Design review: a minibinder against a MupG family protein

Target, a MupG family TIM beta-alpha barrel fold protein from Bacillus thuringiensis: MLGYSIYFSQLDMSFVKNMNRRGIRTIFTSLHIPEEQINHQIIKDFFVDSKENNRDVVIDISNNTLQVIGINDYLEMKTLGVKIIRIDFGISDEEIVELQKHFRVILNASTLEEQKICKLQEKGLNLNHIVAMHNFYPREYTGISLEFFSDKNRVFKKYRV

Starting binder, 63 residues: SPFELIRRVRIQHDGMTIIFDIFPHPKGFNVNVEVYDNDEPDDDPLIFFLFMTLEELLKLLGL

Predicted complex (target, then binder):
Amino acid sequence: MLGYSIYFSQLDMSFVKNMNRRGIRTIFTSLHIPEEQINHQIIKDFFVDSKENNRDVVIDISNNTLQVIGINDYLEMKTLGVKIIRIDFGISDEEIVELQKHFRVILNASTLEEQKICKLQEKGLNLNHIVAMHNFYPREYTGISLEFFSDKNRVFKKYRV
Amino acid sequence: SPFELIRRVRIQHDGMTIIFDIFPHPKGFNVNVEVYDNDEPDDDPLIFFLFMTLEELLKLLGL
């Protein structure tokens, strides 16, 4: 499966159409960047287009998301068309477990340690799918090694059902 | 085109087969990574979707 990571503000319809023609069916994007002015209608239109084109959309969220898109509760994202979320930062373990009841939840594998995975599983988190999304531009995480991938694979397979 | 596969790199590491599919990105590369366990060939791979700079990518691949 081919996927592409890009900031929501960098998406335009020409870019998205070209992606579809190349067989890219998964977009990883974000709703927590304060500098981006993202209103609800733009979000809804993107999800309508994505559904019409059989595109999966994974939304990166944080505690900034509520303010960035002007909502009071993460569950309001359902009315915008959000189905799959990736948890970045500032969202509590209890919130993550609750969100899994309403969304397909993907954890940020690039920063998770095994102890945190264990604690979430003890609280009832289902760990069927974990996808690492590093970042959308250079960060201090740029030291990813081959050992990172093999270590993460072993840990995540240990906790899969 | 910005979505044309530049290169596929296959690496054997620690009993895993790691496949990197490298695509253009405006600020570097989009890298799709699939990790297969050589002892469990019928399992689905673990999948990563990454942005990397050229320097990061070369360091990761040992180039």

The site had two main parts. The binder's strands lay against a target helix bearing Leu146, Phe149 and Asn153, while its N-terminus and several strand and loop residues met the target's N-terminal region, from Leu2 to Phe28. Residues numbered above 100 always belong to the target. All structures and binding outcomes here came from prediction, and none was measured.

In step 1, E40D with F51K was likely a wash. Binder Asp40, in a loop, formed a salt bridge with Lys157. On strand 4, Lys51 kept the old phenylalanine's contact with Phe136 and added a backbone hydrogen bond there, but lost Tyr137 and Pro138. Gains and losses may have cancelled, and the starting design remained the baseline.

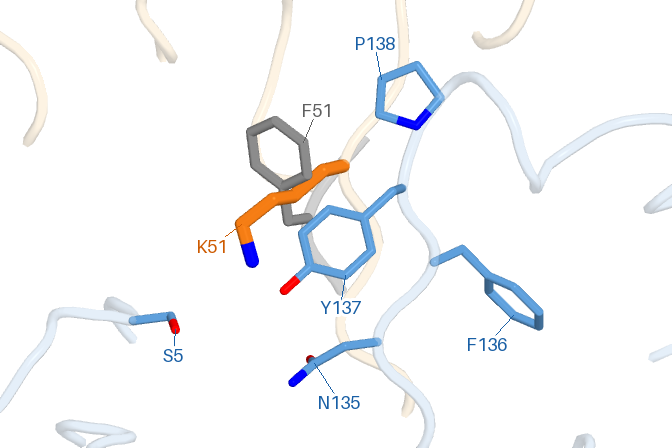
F51K beside target Phe136, Tyr137 and Pro138, with the old side chain gray, the new one orange and target residues blue. Only one of the repeated predictions is pictured each time, with dashes for its possible hydrogen bonds; some don't hold up in repeat predictions, and the text doesn't count them.

The predicted outcome of P26Q, step 2, was no real change in binding. Proline and glutamine alike only grazed target Tyr4 from this loop position, and the mutation was not kept.

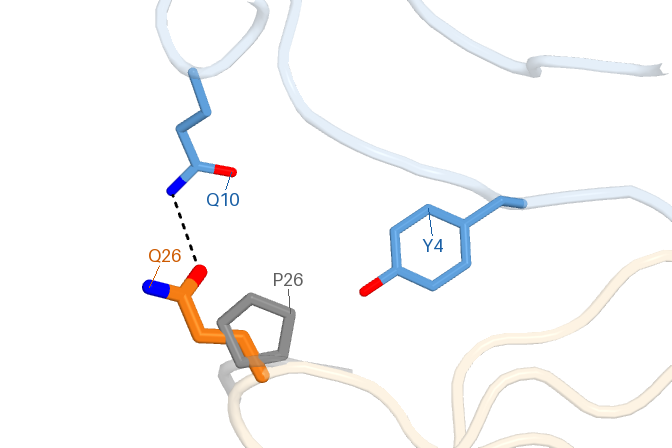
P26Q near target Tyr4 and Gln10.

With P45K swapped in at step 3, the design was expected to bind much like the baseline. The loop proline had no lasting target contact, and lysine merely brushed Phe156. Proline stayed.

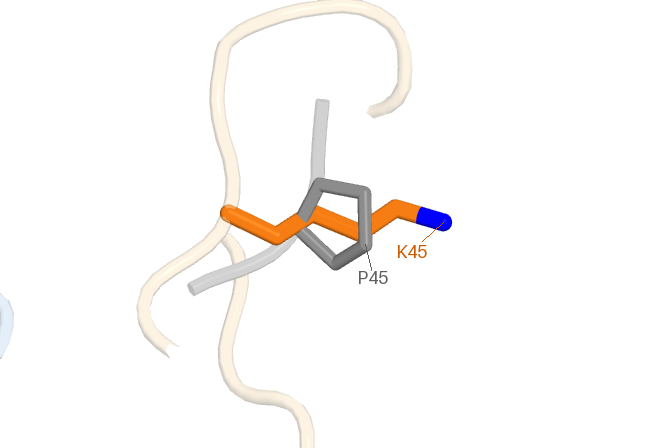
P45K, with no target residue close enough to draw.

For step 4, modelling suggested that I18F with V33A hindered recognition of the target. Binder Ile18, on strand 2, had lightly touched Leu146 and Phe149, while Val33, on strand 3, rested against Phe149. The variant could not be placed reliably and was dropped. Enlarging one side chain and shrinking the other may have spoiled the fit around Phe149.

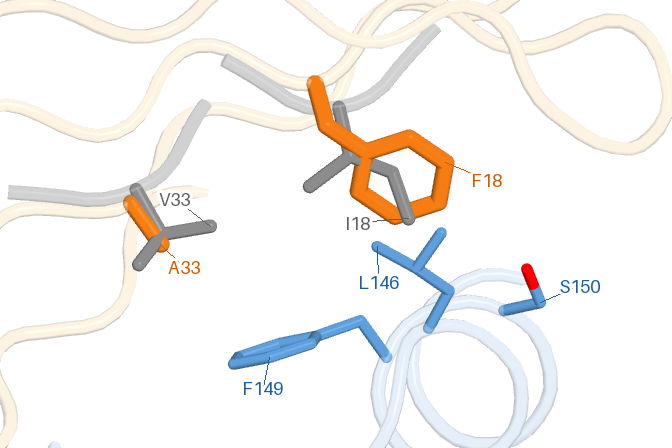
I18F and V33A with target Leu146, Phe149 and Ser150.

With P45E, step 5, the complex was predicted to form less readily, and the baseline stood. No dependable pose emerged, so contacts could not explain the loss. Since lysine had been tolerated here, the added negative charge seemed a likelier cause than removal of the proline.

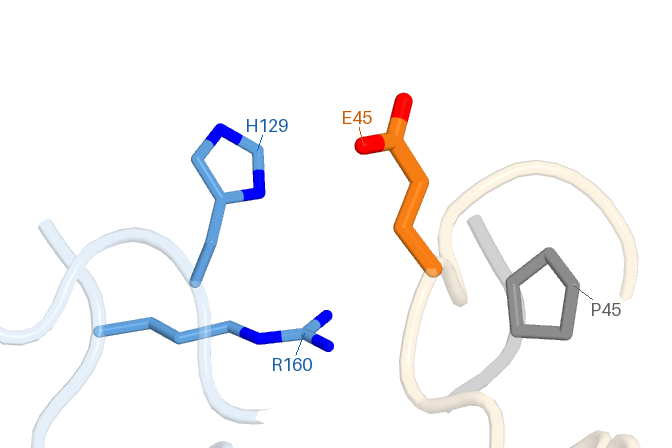
P45E laid onto the earlier design's pose, near target His129 and Arg160.

In step 6, F51L was likely an improvement, and it became the baseline. Leucine gave up Tyr137 but still lay against Phe136 and Pro138, and its backbone hydrogen-bonded to that of Asn135. Nearby, binder Phe48 gained contact with Met133. A smaller hydrophobic side chain may have let strand 4 settle against this target loop while preserving packing that lysine had lost.

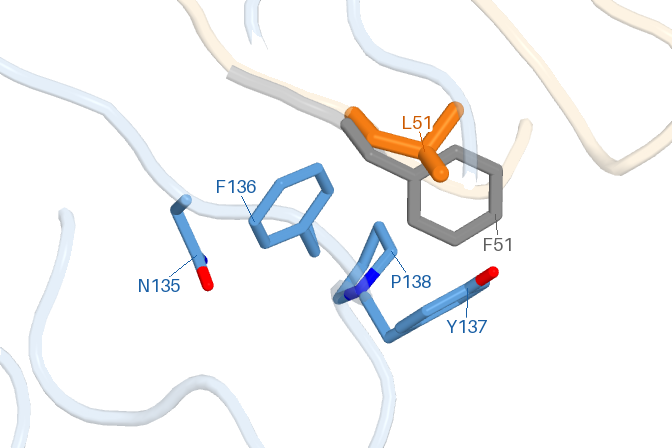
F51L beside target Asn135, Phe136, Tyr137 and Pro138.

The computed outcome of L50Y with M52T, step 7, was a loss of binding. On strand 4, Tyr50 reached Ile144, whereas Thr52 lost methionine's faint contact with Tyr141. Farther off, binder His25 and Asn30 stopped packing against target Tyr4, suggesting that the pair had shifted how the binder sat. Neither mutation was kept.

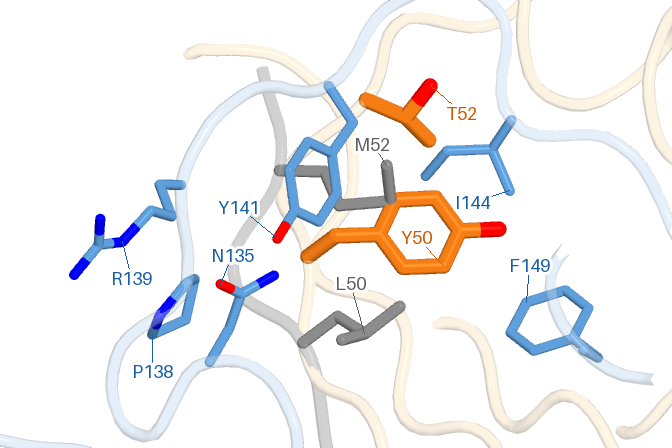
L50Y and M52T among target Asn135, Tyr141, Ile144 and Phe149.

Swapping in V33M and E56D at step 8 gave a weaker predicted binder, which was set aside. Binder Met33 still met Phe149, but Phe20 no longer did, perhaps crowded out by the longer side chain. In the binder's helix, Asp56 only skimmed the loop around Arg139, as glutamate had. The two effects were not separated.

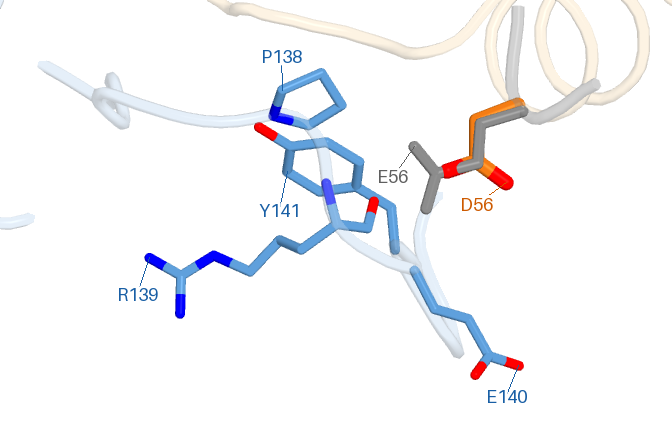
E56D near target Arg139, Glu140 and Tyr141.

At step 9, the model suggested that I18M did not affect recognition. Methionine extended this position's reach from Phe149 to Leu146 and Ser150, but binder Met16 and Val35 lost their hold on Phe149. Packing appeared to be redistributed without net benefit, and isoleucine stayed.

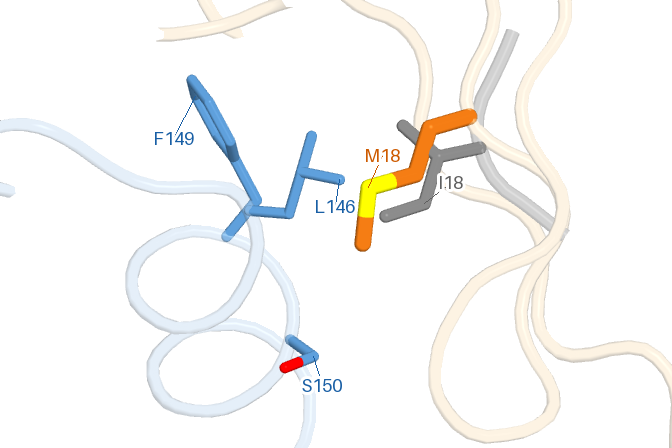
I18M against target Leu146, Phe149 and Ser150.

When the binder underwent H13N in step 10, its complex was expected to form less readily. His13, on strand 1, had leaned on Leu146, while asparagine made no stable contact. The smaller, polar amide probably could not cover the leucine as the ring had, and histidine was retained.

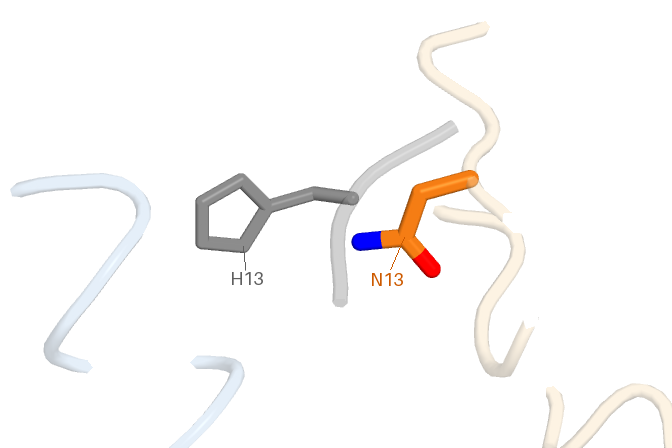
H13N, with the old binder laid onto the new pose and no target residue close enough to draw.

In step 11, K27E with F49Y was likely an improvement, and both were carried forward. Binder loop residue 27 left Tyr137 to lie against target Tyr7 and hydrogen-bond with target Gln10. On strand 4, Tyr49 stayed against target Gly3 and Phe28, although the backbone hydrogen bonds to Met133 and Asn135 disappeared. Binder Leu51 also picked up target Tyr7. Closer engagement of that target loop may have helped, but this step alone could not credit either mutation.

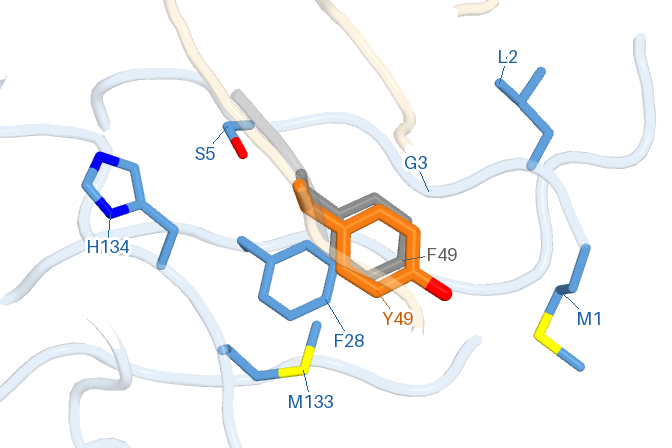
F49Y among target Gly3, Phe28 and Met133.

The modelled outcome of I18V with I47T, step 12, was essentially unchanged binding. Binder Val18 touched Leu146 and Phe149 as lightly as isoleucine had, and Thr47, on strand 4, traded marginal contacts with Ala132 and Met133 for one with Ile130. Neither side chain seemed to bear much load, and the baseline stood.

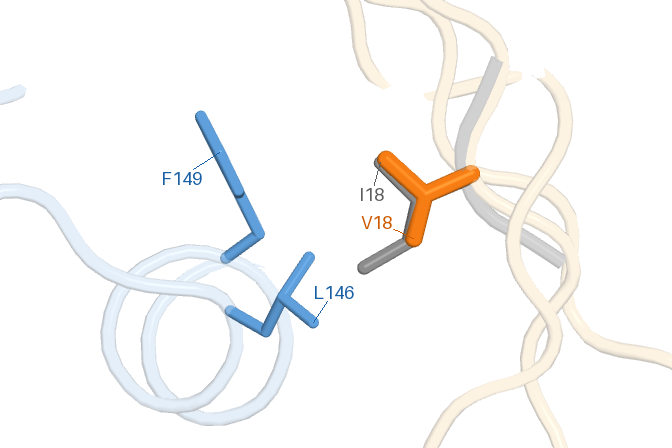
I18V near target Leu146 and Phe149.

With F48N swapped in at step 13, the binder ended up far weaker by prediction. Phe48, on strand 4, had nestled among Ala109, Phe148, Phe149 and Lys152. Asparagine met only Met133 and Phe149, and binder Leu46 lost Phe156. A small polar group probably left this largely hydrophobic pocket underfilled. Phenylalanine stayed.

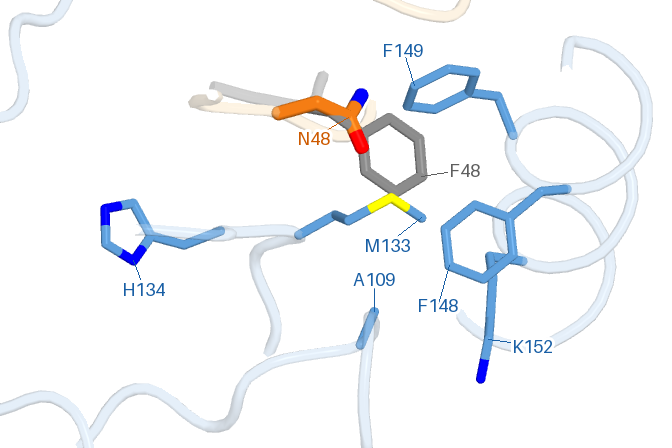
F48N among target Ala109, Met133, Phe148, Phe149 and Lys152.

For step 14, modelling suggested that L50S with L51E hindered recognition. Binder Ser50 gave up packing on His134 and Phe149 for contact with Phe136, including a hydrogen bond to its backbone. Glu51 left target Tyr7 and Phe136 and hydrogen-bonded to target Ser5 and Tyr137. The new bonds apparently did not repay the loss of two leucines and the cost of stripping water from polar groups, and the pair was dropped.

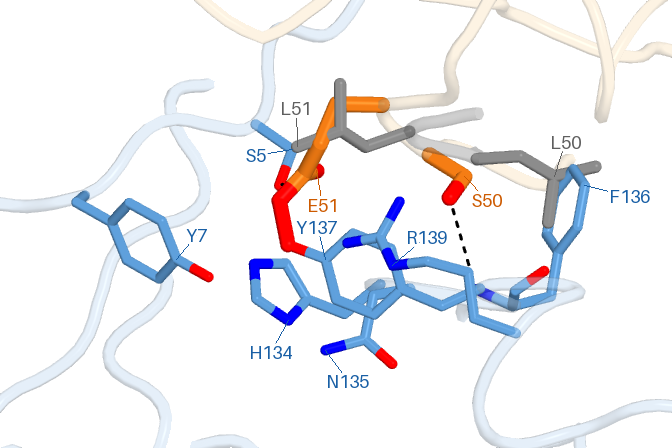
L50S and L51E near target Ser5, Tyr7, His134, Phe136 and Tyr137.

After M16H, step 15, the complex was predicted to form more readily, making this the baseline. On strand 2, histidine kept methionine's contacts with Ser150 and Asn153, added a hydrogen bond to Asn153 and reached Arg154. Binder Asp14 also gained a backbone hydrogen bond to Arg154. A ring able both to pack and to hydrogen-bond plausibly suited this polar stretch of the helix.

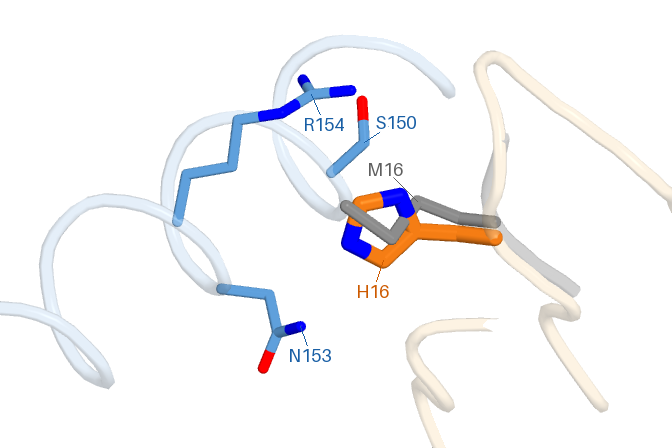
M16H beside target Ser150, Asn153 and Arg154.

In step 16, P24N with E40D was likely a wash and was not adopted. Binder Asn24, on strand 2, preserved the backbone hydrogen bond to target Tyr4. Asp40 again formed a salt bridge with Lys157, while binder Phe3 lost contact with target Asn18 and Met19.

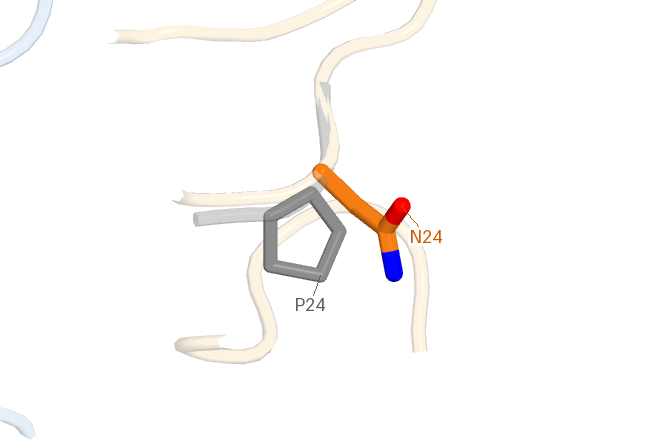
P24N, with no target residue near enough to show.

The predicted outcome of V35L with Y49F, step 17, was a loss of binding. Binder Leu35, on strand 3, met Phe149 and Asn153 as valine had. Phe49 kept target Gly3 and Phe28, exchanged Val131 for target Leu2 and regained a backbone bond to Met133. Meanwhile binder Asp14 and His16 both lost their grip on Arg154. Extra bulk beside the helix could have caused that, though the missing tyrosine hydroxyl may also have mattered. Neither mutation was kept.

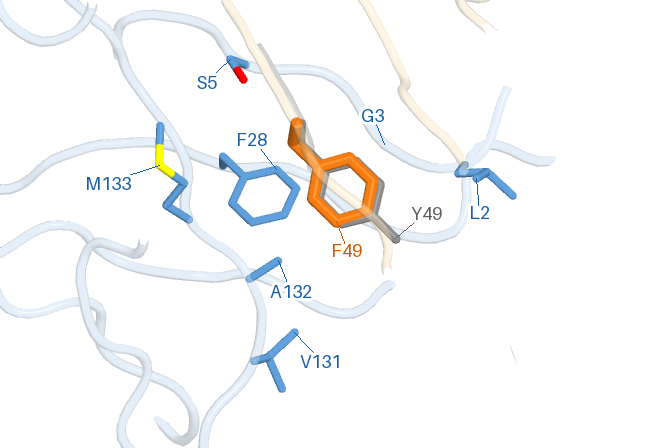
Y49F among target Leu2, Gly3, Phe28, Val131 and Met133.

The best design was therefore that of step 15, carrying M16H, K27E, F49Y and F51L. It was predicted to bind far better than the start, with a confidently modelled interface.

Final sequence: SPFELIRRVRIQHDGHTIIFDIFPHPEGFNVNVEVYDNDEPDDDPLIFYLLMTLEELLKLLGL

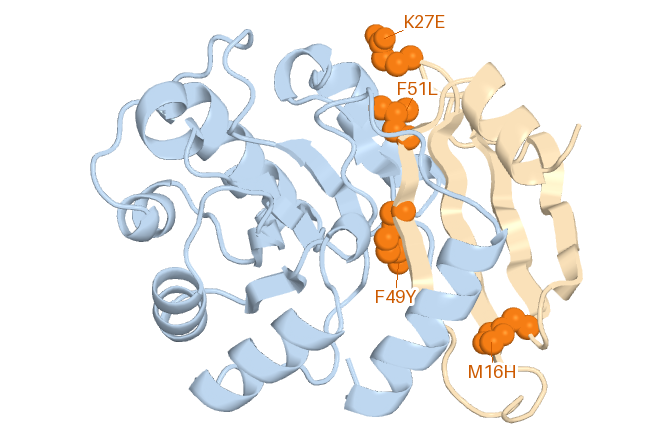
The final complex, with the target pale blue, the binder pale orange and side chains that differ from the start as orange spheres.

Overall, the predictions favored a hydrophobic surface over target Leu146 and Phe149, supplied by binder Ile11, Phe20, Val33, Val35 and Leu60, with a ring at binder position 13 and, most clearly, a large aromatic at 48. Leucines suited binder positions 50 and 51. Toward the polar end of the target helix, they favored binder His16 and Asp14 facing Asn153 and Arg154. The target's N-terminal region was held by binder Phe3, by hydrogen bonds from binder Asn30 and Asn32, and by binder Glu27 and Tyr49, which were favored as a pair.

The predictions disfavored asparagine at binder positions 13 and 48, glutamate at 45, and polar residues at 50 and 51 together. Pairs that resized Val33 or Val35, or put tyrosine at 50, also fared worse, although their partner mutations may have contributed. Aliphatic swaps at 18 and an extra peripheral salt bridge from position 40 brought no evident gain.